# Substitutions in a minibinder for a Gardnerella DUF1828 protein

A tyrosine on a target helix is the landmark of this site, which also takes in several strands and loops bearing acidic residues. The target is a DUF1828 domain-containing protein from Gardnerella, possibly just one domain of it.

Target sequence: MSASNVAFNIPALLDDYTSWLRESSTVERIGEWNKITLPLPDCSGDDLVFYVRIDRGNSVAFTDDGYIFATLEHKGISIAEKRLERVRCLVRSYGVNITNNGEVTLDTEDSYANALNRYVQALLSFNSMNLDVI

Starting design, a 75-residue minibinder: NSAEEQVLRLKEYRRIADQLVAQLAPEREEVAEEDPEAVGAFEDASYAFVRENYPDPELRERILRQLDRAFGRRQ

Modelled complex:
């Protein structure tokens, strides 16, 4: 990339990135839920997938349908009590919860963009944890 | 490695579950518009169909969870 092009148009760079992100993402309605796919890595290196519902009163609910836990179990990584507590502590900093059946959830009345941003950060942080099975 | 094969299987299960529910959810909405009193029967028939046609417990449980979400029963 020529430095002259980027240096002169930083606002356009952000616009280009956000446009690329939206164009590389998909939304599919499934009943009252929307399946969102983002061009960001999941725990397998494939596109990140989760589900969003807008509730009454403009609250928003997110879930990954337990996909990260199921993927880890298929890789032989058991999320036992200690590991579960560690991942709960990690995602709680984003306001995100993990249910006892391994579902990563967020229910909030925050702005939709803020909630989405926090939820994605939580999923990416969880996906990057080194929880190897020995 | 069998770990990669098992992850591909999990992704296939997600695809199948999402696809089935994406077919059933609009049909439920049509039932609700035409005859609201028939919605419960449609939902019951949907659950019965899944229990009869998806013997693999992991796939079946994933579909049933998705149906609960699509039908609003989790809330």
């Amino acid at each position: 990339m020529s430095a002259s092009n980027v240096a002169f148009n930083i606002p356009a760079l952000l616009d280009d990135y956000t446009s690329w992100l939206r164009e590389s993402s998909t939304v599919e309605r499934i009943g009252e839920w929307n399946k969102i796919t983002l061009p960001l890595p999941d725990c397998s290196g494939d596109d990140l997938v989760f589900y969003v519902r807008i509730d009454r009163g403009n609250s928003v609910a997110f879930t990954d349908d337990g996909y990260i836990f199921a993927t880890l179990e298929h890789k032989g990584i058991s999320i036992a009590e200690k590991r579960l507590e560690r991942v709960r502590c990690l995602v709680r900093s984003y306001g995100v919860n993990i249910t006892n059946n391994g579902e990563v959830t967020l229910d909030t009345e925050d702005s939709y963009a803020n909630a989405l941003n926090r939820y994605v950060q939580a999923l990416l942080s969880f996906n990057s944890m080194n929880l190897d099975v020995i | 490695n069998s770990a990669e094969e098992q992850v591909l299987r999990l992704k296939e299960y997600r695809r199948i579950a999402d696809q089935l529910v994406a077919q059933l959810a609009p049909e439920r909405e049509e039932v609700a518009e035409e005859d609201p009193e028939a919605v419960g029967a449609f939902e019951d028939a949907s659950y019965a169909f899944v229990r009869e046609n998806y013997p693999d417990p992991e796939l079946r449980e994933r579909i049933l969870r998705q149906l609960d979400r699509a039908f609003g029963r989790r809330q």

All structures and outcomes here are computed, not measured. That tyrosine, target Tyr67, belongs to a helical patch with Ala70, Thr71, His74 and Lys75. The target's strands supply Ile30, Lys35 and Tyr51, and its loops supply Asp46 and Asp65. Each round compares one variant with the incumbent, the best design so far.

## Round 1: Leu10→Arg

What happens when arginine replaces Leu10 in the binder's first helix?

Result: The substitution is computed to be unfavorable. Leu10 nestles against target Tyr67, Ala70, Thr71 and His74, whereas the arginine variant cannot be placed reliably. A long, charged side chain probably suits this patch less well than a compact hydrophobic one. The starting design remains the incumbent.

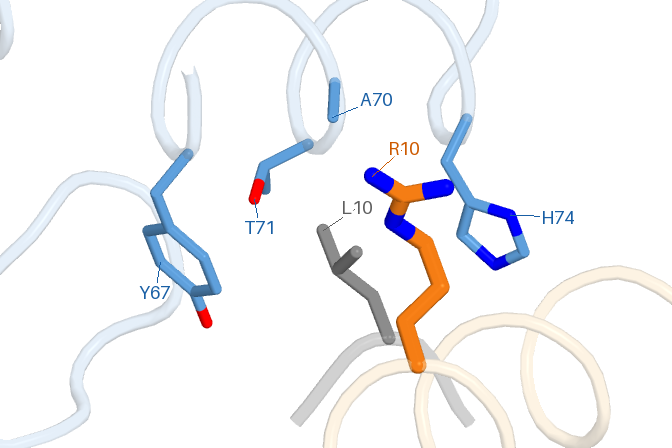
Leu10→Arg is shown with the old side chain gray, the new one orange, and target Tyr67, Ala70, Thr71 and His74 blue. These views use one predicted model apiece and draw its polar contacts as dashes; only those that persist from model to model count as bonds in the text.

## Round 2: Gln6→Gly

How does the binder fare when Gln6, early in helix 1, becomes glycine?

Result: This change is computed to be favorable. Glutamine rests against target His74, while glycine, with no side chain, only grazes it. Removing the glutamine may relieve crowding, though the contacts alone do not establish why less is better here. Gly6 is carried forward.

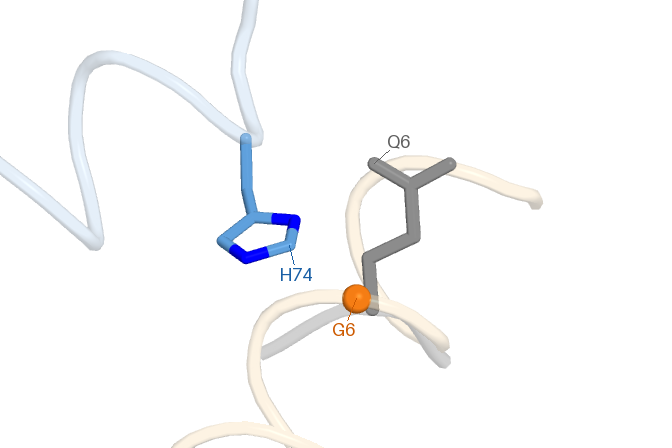
Gln6→Gly appears beside target His74.

## Round 3: Leu10→Arg

With Gly6 in place, what does arginine do at binder position 10?

Result: Here it is computed to be strongly unfavorable. Leucine's fit against target Tyr67, Ala70, Thr71 and His74 again gives way to an uncertain binding geometry. Trimming the side chain one turn away apparently makes the patch no more hospitable to arginine, and Leu10 stays.

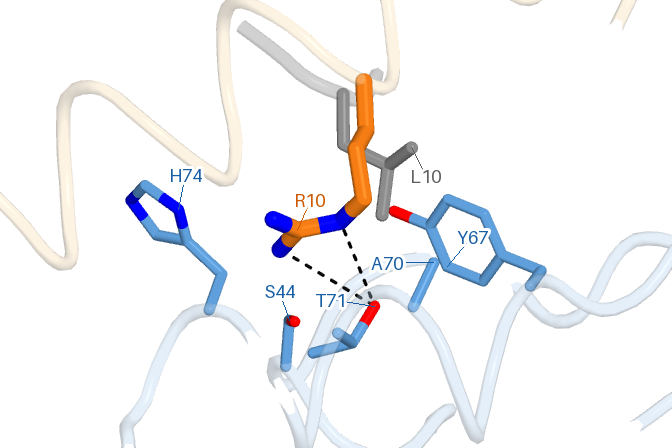
Leu10→Arg is drawn among target Ser44, Tyr67, Ala70, Thr71 and His74.

## Round 4: Lys11→Asn

What follows from exchanging Lys11, in binder helix 1, for the shorter, uncharged asparagine?

Result: The exchange is computed to be unfavorable. Lysine forms salt bridges with target Asp42 and Asp46, lies against Asp46 and Tyr67, and hydrogen-bonds to Tyr67. Asparagine offers only a hydrogen bond to Asp46. Binder Gln66 gains a hydrogen bond to target Asp65, but this seems not to repay the loss of positive charge beside an acidic loop. Lys11 is kept.

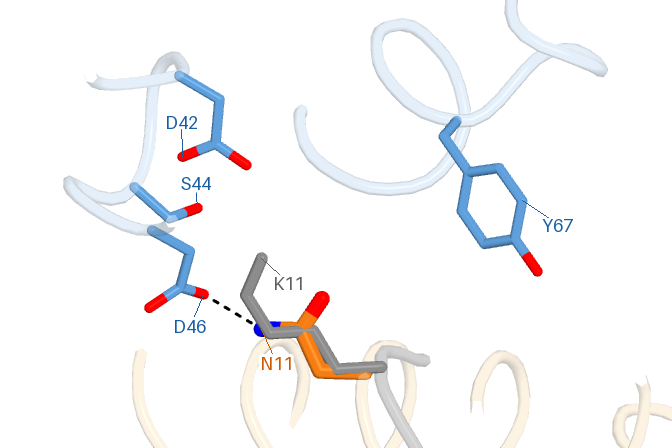
Lys11→Asn is shown with target Asp42, Ser44, Asp46 and Tyr67.

## Round 5: Arg9→Thr

Where does threonine in place of Arg9, also in helix 1, leave the binder?

Result: The effect is computed to be about neutral. Arginine only brushes target His74, and threonine makes no lasting contact. Elsewhere, binder Glu58 settles against target His74, while binder Val7 loses its packing with target Thr71, and binder Lys11 loses its Asp42 salt bridge and Tyr67 packing. Position 9 appears peripheral, and the incumbent stands.

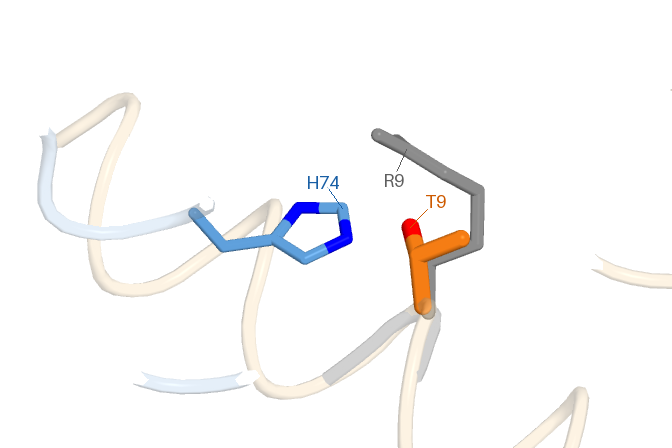
Arg9→Thr is pictured near target His74.

## Round 6: Val21→Ala

What comes of shortening binder Val21, farther along helix 1, to alanine?

Result: Alanine is computed to be strongly favorable. Valine presses on target Ile30, which alanine scarcely reaches. Binder Arg62 also loses its hydrogen bond to the target Asp65 backbone, and binder Gln66 loses its hydrogen bond and packing with target Tyr51. Lost contacts do not explain a gain, but a branched side chain may crowd Ile30, and alanine generally suits a helix better. Ala21 joins the incumbent.

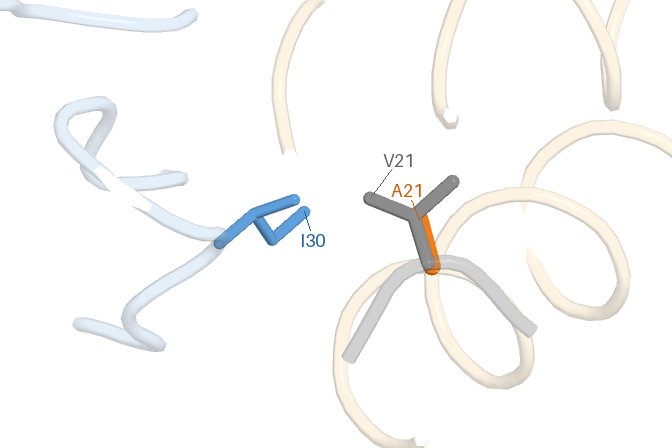
Val21→Ala is seen next to target Ile30.

## Round 7: Pro26→Asn

How does the binder respond when Pro26, late in helix 1, becomes asparagine?

Result: The replacement is computed to be favorable. Proline has no persistent target contact, and asparagine just skims target Arg29. The larger changes lie elsewhere: binder Ala22 and Ala70 now pack against target Ile30, and binder Ala70 makes a backbone-to-backbone hydrogen bond with target Glu32. Removing the rigid proline may let the binder seat more closely. Asn26 is carried forward.

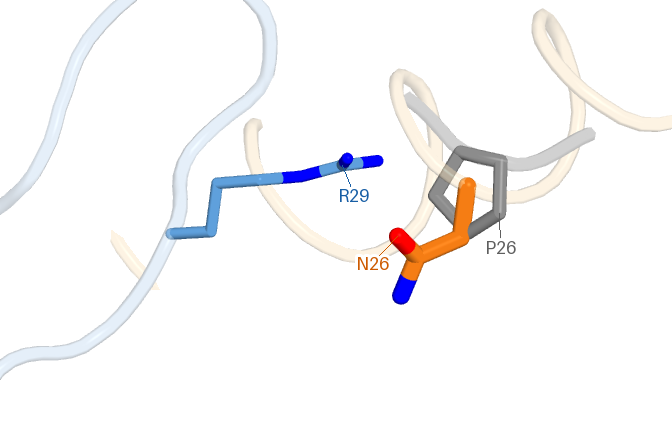
Pro26→Asn is displayed with target Arg29.

## Round 8: Gln66→Tyr

What is the effect of tyrosine in place of Gln66 in binder helix 3?

Result: Tyrosine is computed to be unfavorable. Glutamine makes only glancing contact with target Ile30, Tyr51 and Asp65. The new ring lies against Tyr51 and Asp65, with a hydrogen bond to the latter, but binder Arg69 loses its salt bridge to target Glu103. The added bulk may disturb neighboring charge pairs, and Gln66 is retained.

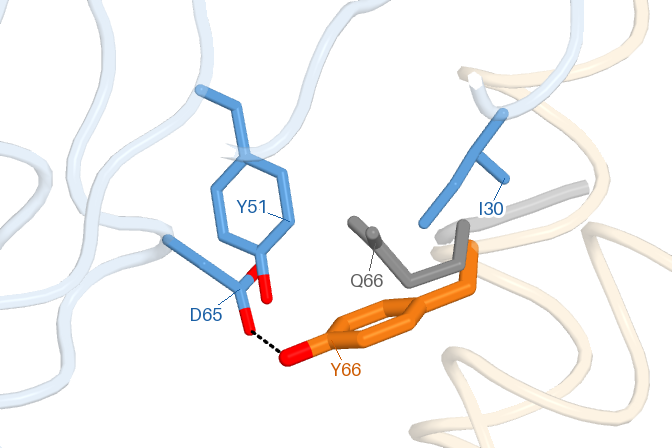
Gln66→Tyr appears with target Ile30, Tyr51 and Asp65.

## Round 9: Glu29→Tyr

How does trading Glu29 for tyrosine, at the far end of helix 1, affect the binder?

Result: The trade is computed to be essentially neutral. Binder Glu29 forms a salt bridge with target Arg29, while tyrosine finds no stable partner. That bridge probably contributes little, as is common for charge pairs exposed to water. The incumbent is unchanged.

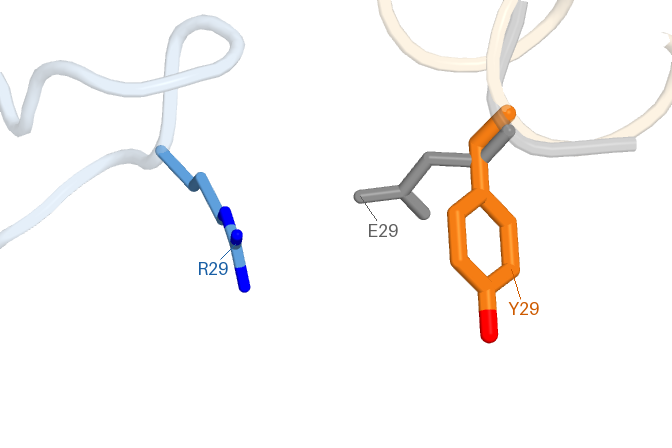
Binder Glu29→Tyr is shown alongside target Arg29.

## Round 10: Leu10→Pro

What does proline do in place of Leu10 in binder helix 1?

Result: It is computed to be strongly unfavorable. Leucine packs with target Tyr67, Ala70, Thr71 and His74, but no trustworthy arrangement emerges for the proline variant. Proline lacks both leucine's reach and the backbone amide hydrogen that a helix needs, so it likely harms packing and helix together. Leu10 remains.

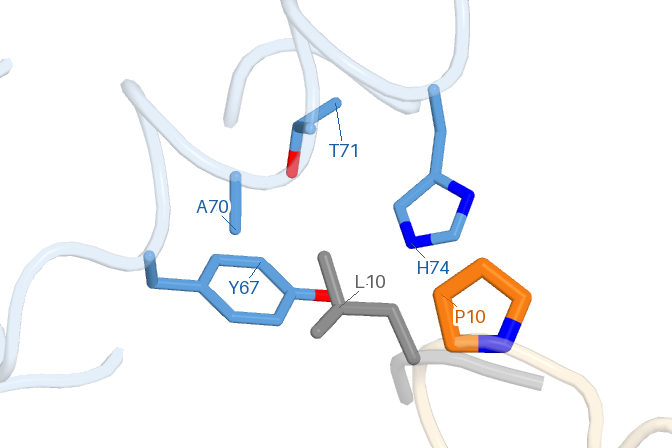
Leu10→Pro, overlaid on the earlier design's pose, is drawn with target Tyr67, Ala70, Thr71 and His74.

## Round 11: Ala22→Leu

What happens when Ala22 in binder helix 1 grows to leucine?

Result: The larger residue is computed to be roughly neutral. Both side chains rest on target Ile30. In the variant, binder Arg62 hydrogen-bonds to the target Asp65 backbone, and binder Arg74 gains a backbone hydrogen bond to target Arg53 and a salt bridge with target Glu103. These additions bring no clear advantage, so Ala22 stays.

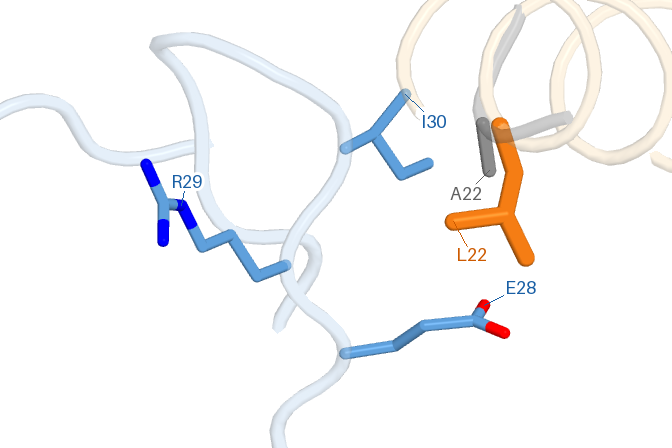
Ala22→Leu is pictured with target Glu28, Arg29 and Ile30.

## Round 12: Ala25→His

How does histidine compare with Ala25, a turn farther along binder helix 1?

Result: This substitution is computed to make little difference. Alanine lightly touches target Ile30 and Gly31, and histidine leans on Gly31. Meanwhile, binder Ala22 loses its packing with target Ile30, binder Glu29 its bridge to target Arg29, and binder Ala70 its backbone bond to target Glu32. The gain and losses may cancel, and the incumbent holds.

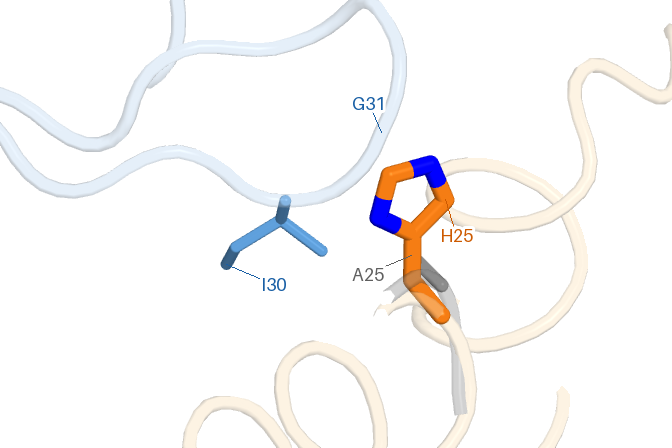
Ala25→His is seen beside target Ile30 and Gly31.

## Round 13: Arg62→Lys

What follows when lysine takes the place of Arg62 in binder helix 3?

Result: The swap is computed to be about neutral. Either residue forms a salt bridge with target Asp65, suggesting that the charge matters more than the group carrying it. Binder Arg14 also comes near the like-charged target Lys35, without an evident net cost. Arg62 is kept.

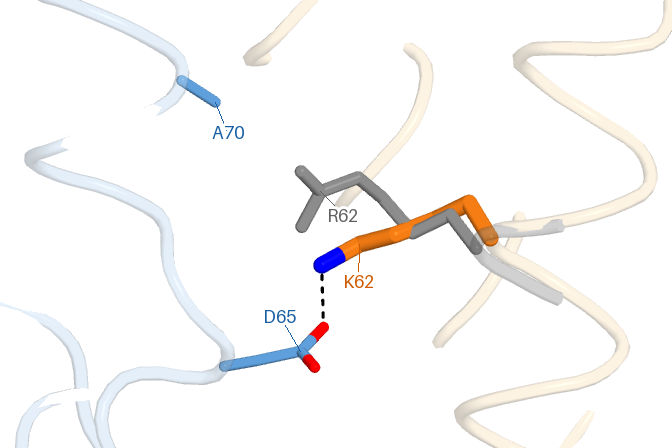
Arg62→Lys is shown with target Asp65 and Ala70.

## Round 14: Ala21→Ile

Where does isoleucine at position 21 of binder helix 1 rank against alanine?

Result: Isoleucine is computed to be strongly unfavorable. It packs against target Ile30, which alanine only grazes, and binder Arg62 and Gln66 gain hydrogen bonds to target Asp65. However, the backbone bond between binder Ala70 and target Glu32 disappears. Since valine also ranks far below alanine, branched bulk here probably hinders close seating. Ala21 stays.

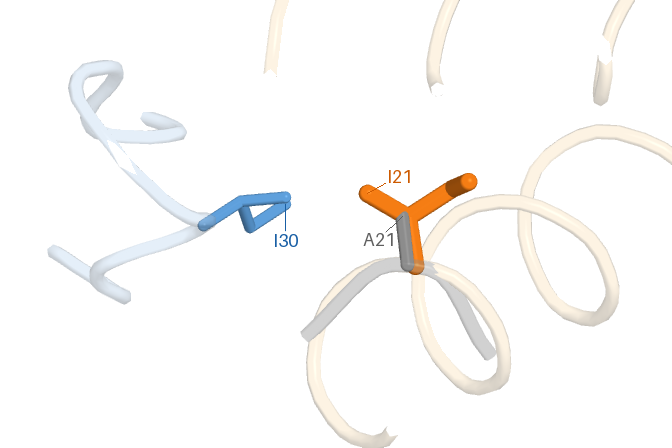
Ala21→Ile is drawn next to target Ile30.

## Round 15: Leu10→Phe

How does the binder fare with aromatic phenylalanine replacing Leu10 in helix 1?

Result: The ring is computed to be unfavorable. It keeps leucine's packing with target Tyr67, Ala70 and His74 but misses Thr71. Other contacts shift too: binder Lys11 packs against target Tyr67 instead of Asp46, binder Arg65 gains a bridge to target Glu103, and binder Ala70 loses its backbone bond to target Glu32. Shape seems to matter here as well as hydrophobicity, and Leu10 is retained.

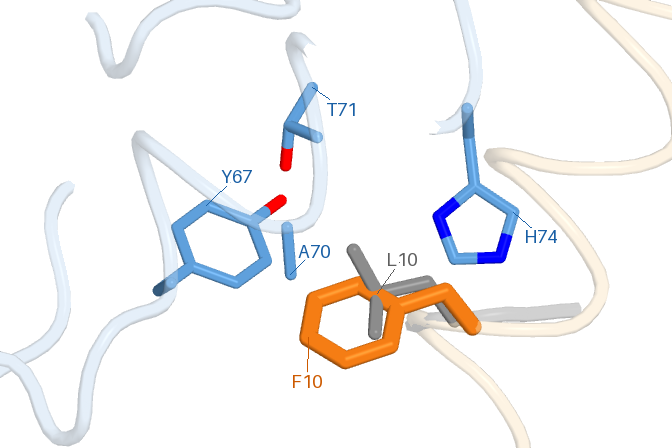
Leu10→Phe appears among target Tyr67, Ala70, Thr71 and His74.

## Round 16: Asp18→His

What comes of replacing Asp18, midway along binder helix 1, with histidine?

Result: The change is computed to be strongly unfavorable. Aspartate sits against target Ile30, Lys35 and Tyr51, with a salt bridge to Lys35 and a hydrogen bond to Tyr51. Histidine packs and hydrogen-bonds with Lys35 and Tyr51 but gives up the salt bridge and Ile30 packing, while binder Val7 slips from target Thr71. New hydrogen bonds from binder Arg62 and Gln66 apparently cannot make up for the missing negative charge. Asp18 remains.

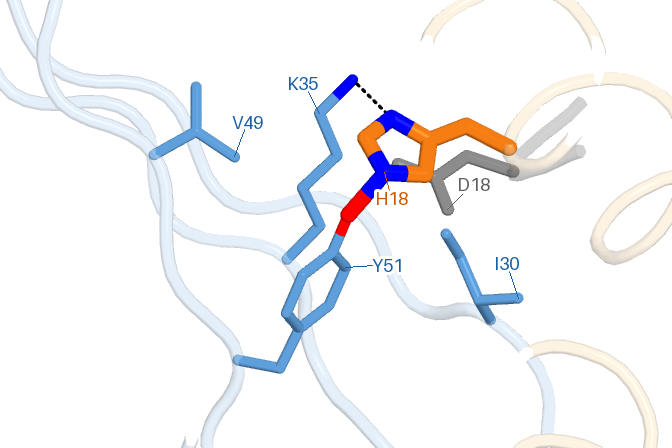
Asp18→His is displayed with target Ile30, Lys35, Val49 and Tyr51.

## Round 17: Arg14→Leu

What is the effect of leucine in place of Arg14 in binder helix 1?

Result: Leucine is computed to be unfavorable. Arginine lies along target Val49 and Tyr67, whereas leucine merely brushes target Asp65. Binder Lys11 gains contacts with target Asp42 and Tyr67, and binder Arg62 with the target Asp65 backbone, yet arginine's long reach seems to matter more. The incumbent keeps Arg14.

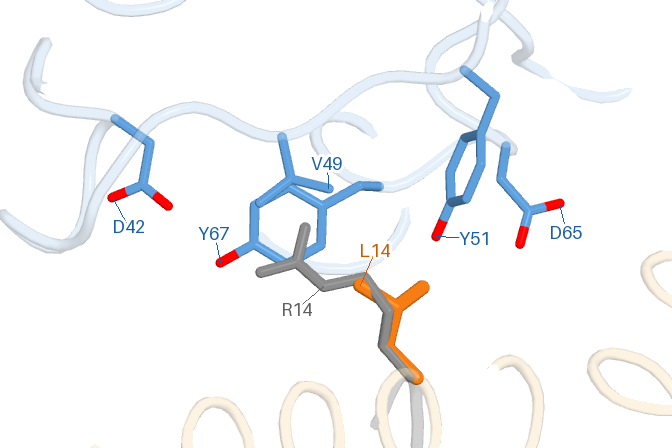
Arg14→Leu is shown with target Asp42, Val49, Tyr51, Asp65 and Tyr67.

## The design with Gln6→Gly, Val21→Ala and Pro26→Asn

The best design in the series carries these three substitutions. Together they are computed to be strongly favorable relative to the start, and the interface is predicted with confidence.

Final sequence: NSAEEGVLRLKEYRRIADQLAAQLANEREEVAEEDPEAVGAFEDASYAFVRENYPDPELRERILRQLDRAFGRRQ

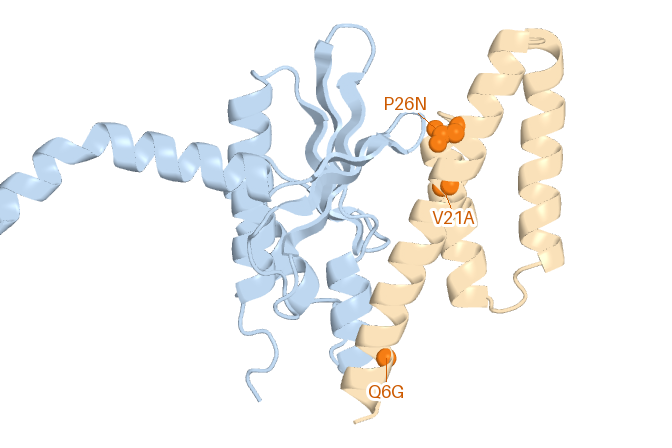
The whole final complex shows the target in pale blue and the binder in pale orange, with the side chains that differ from the start as orange spheres.

## What this target wants from a binder

The predictions favor an interface built on binder helix 1: leucine at position 10 for the target's Tyr67 patch, a positive lysine at 11 for Asp46, a long arginine at 14 for Val49 and Tyr67, and a negative aspartate at 18 for Lys35 and Tyr51. In helix 3, binder Arg62, Arg65 and Arg69 pair with target Asp65. Only position 62 of these is varied, and lysine serves about equally there.

The predictions also favor small residues at binder positions 6 and 21, and asparagine over proline at 26, while positions 9, 22, 25 and 29 tolerate the substitutions tried. They disfavor arginine, proline or phenylalanine at 10, asparagine at 11, leucine at 14, histidine at 18, branched bulk at 21 and tyrosine at 66. On this surface, predicted binding appears to depend more on matched shape and charge than on added contact.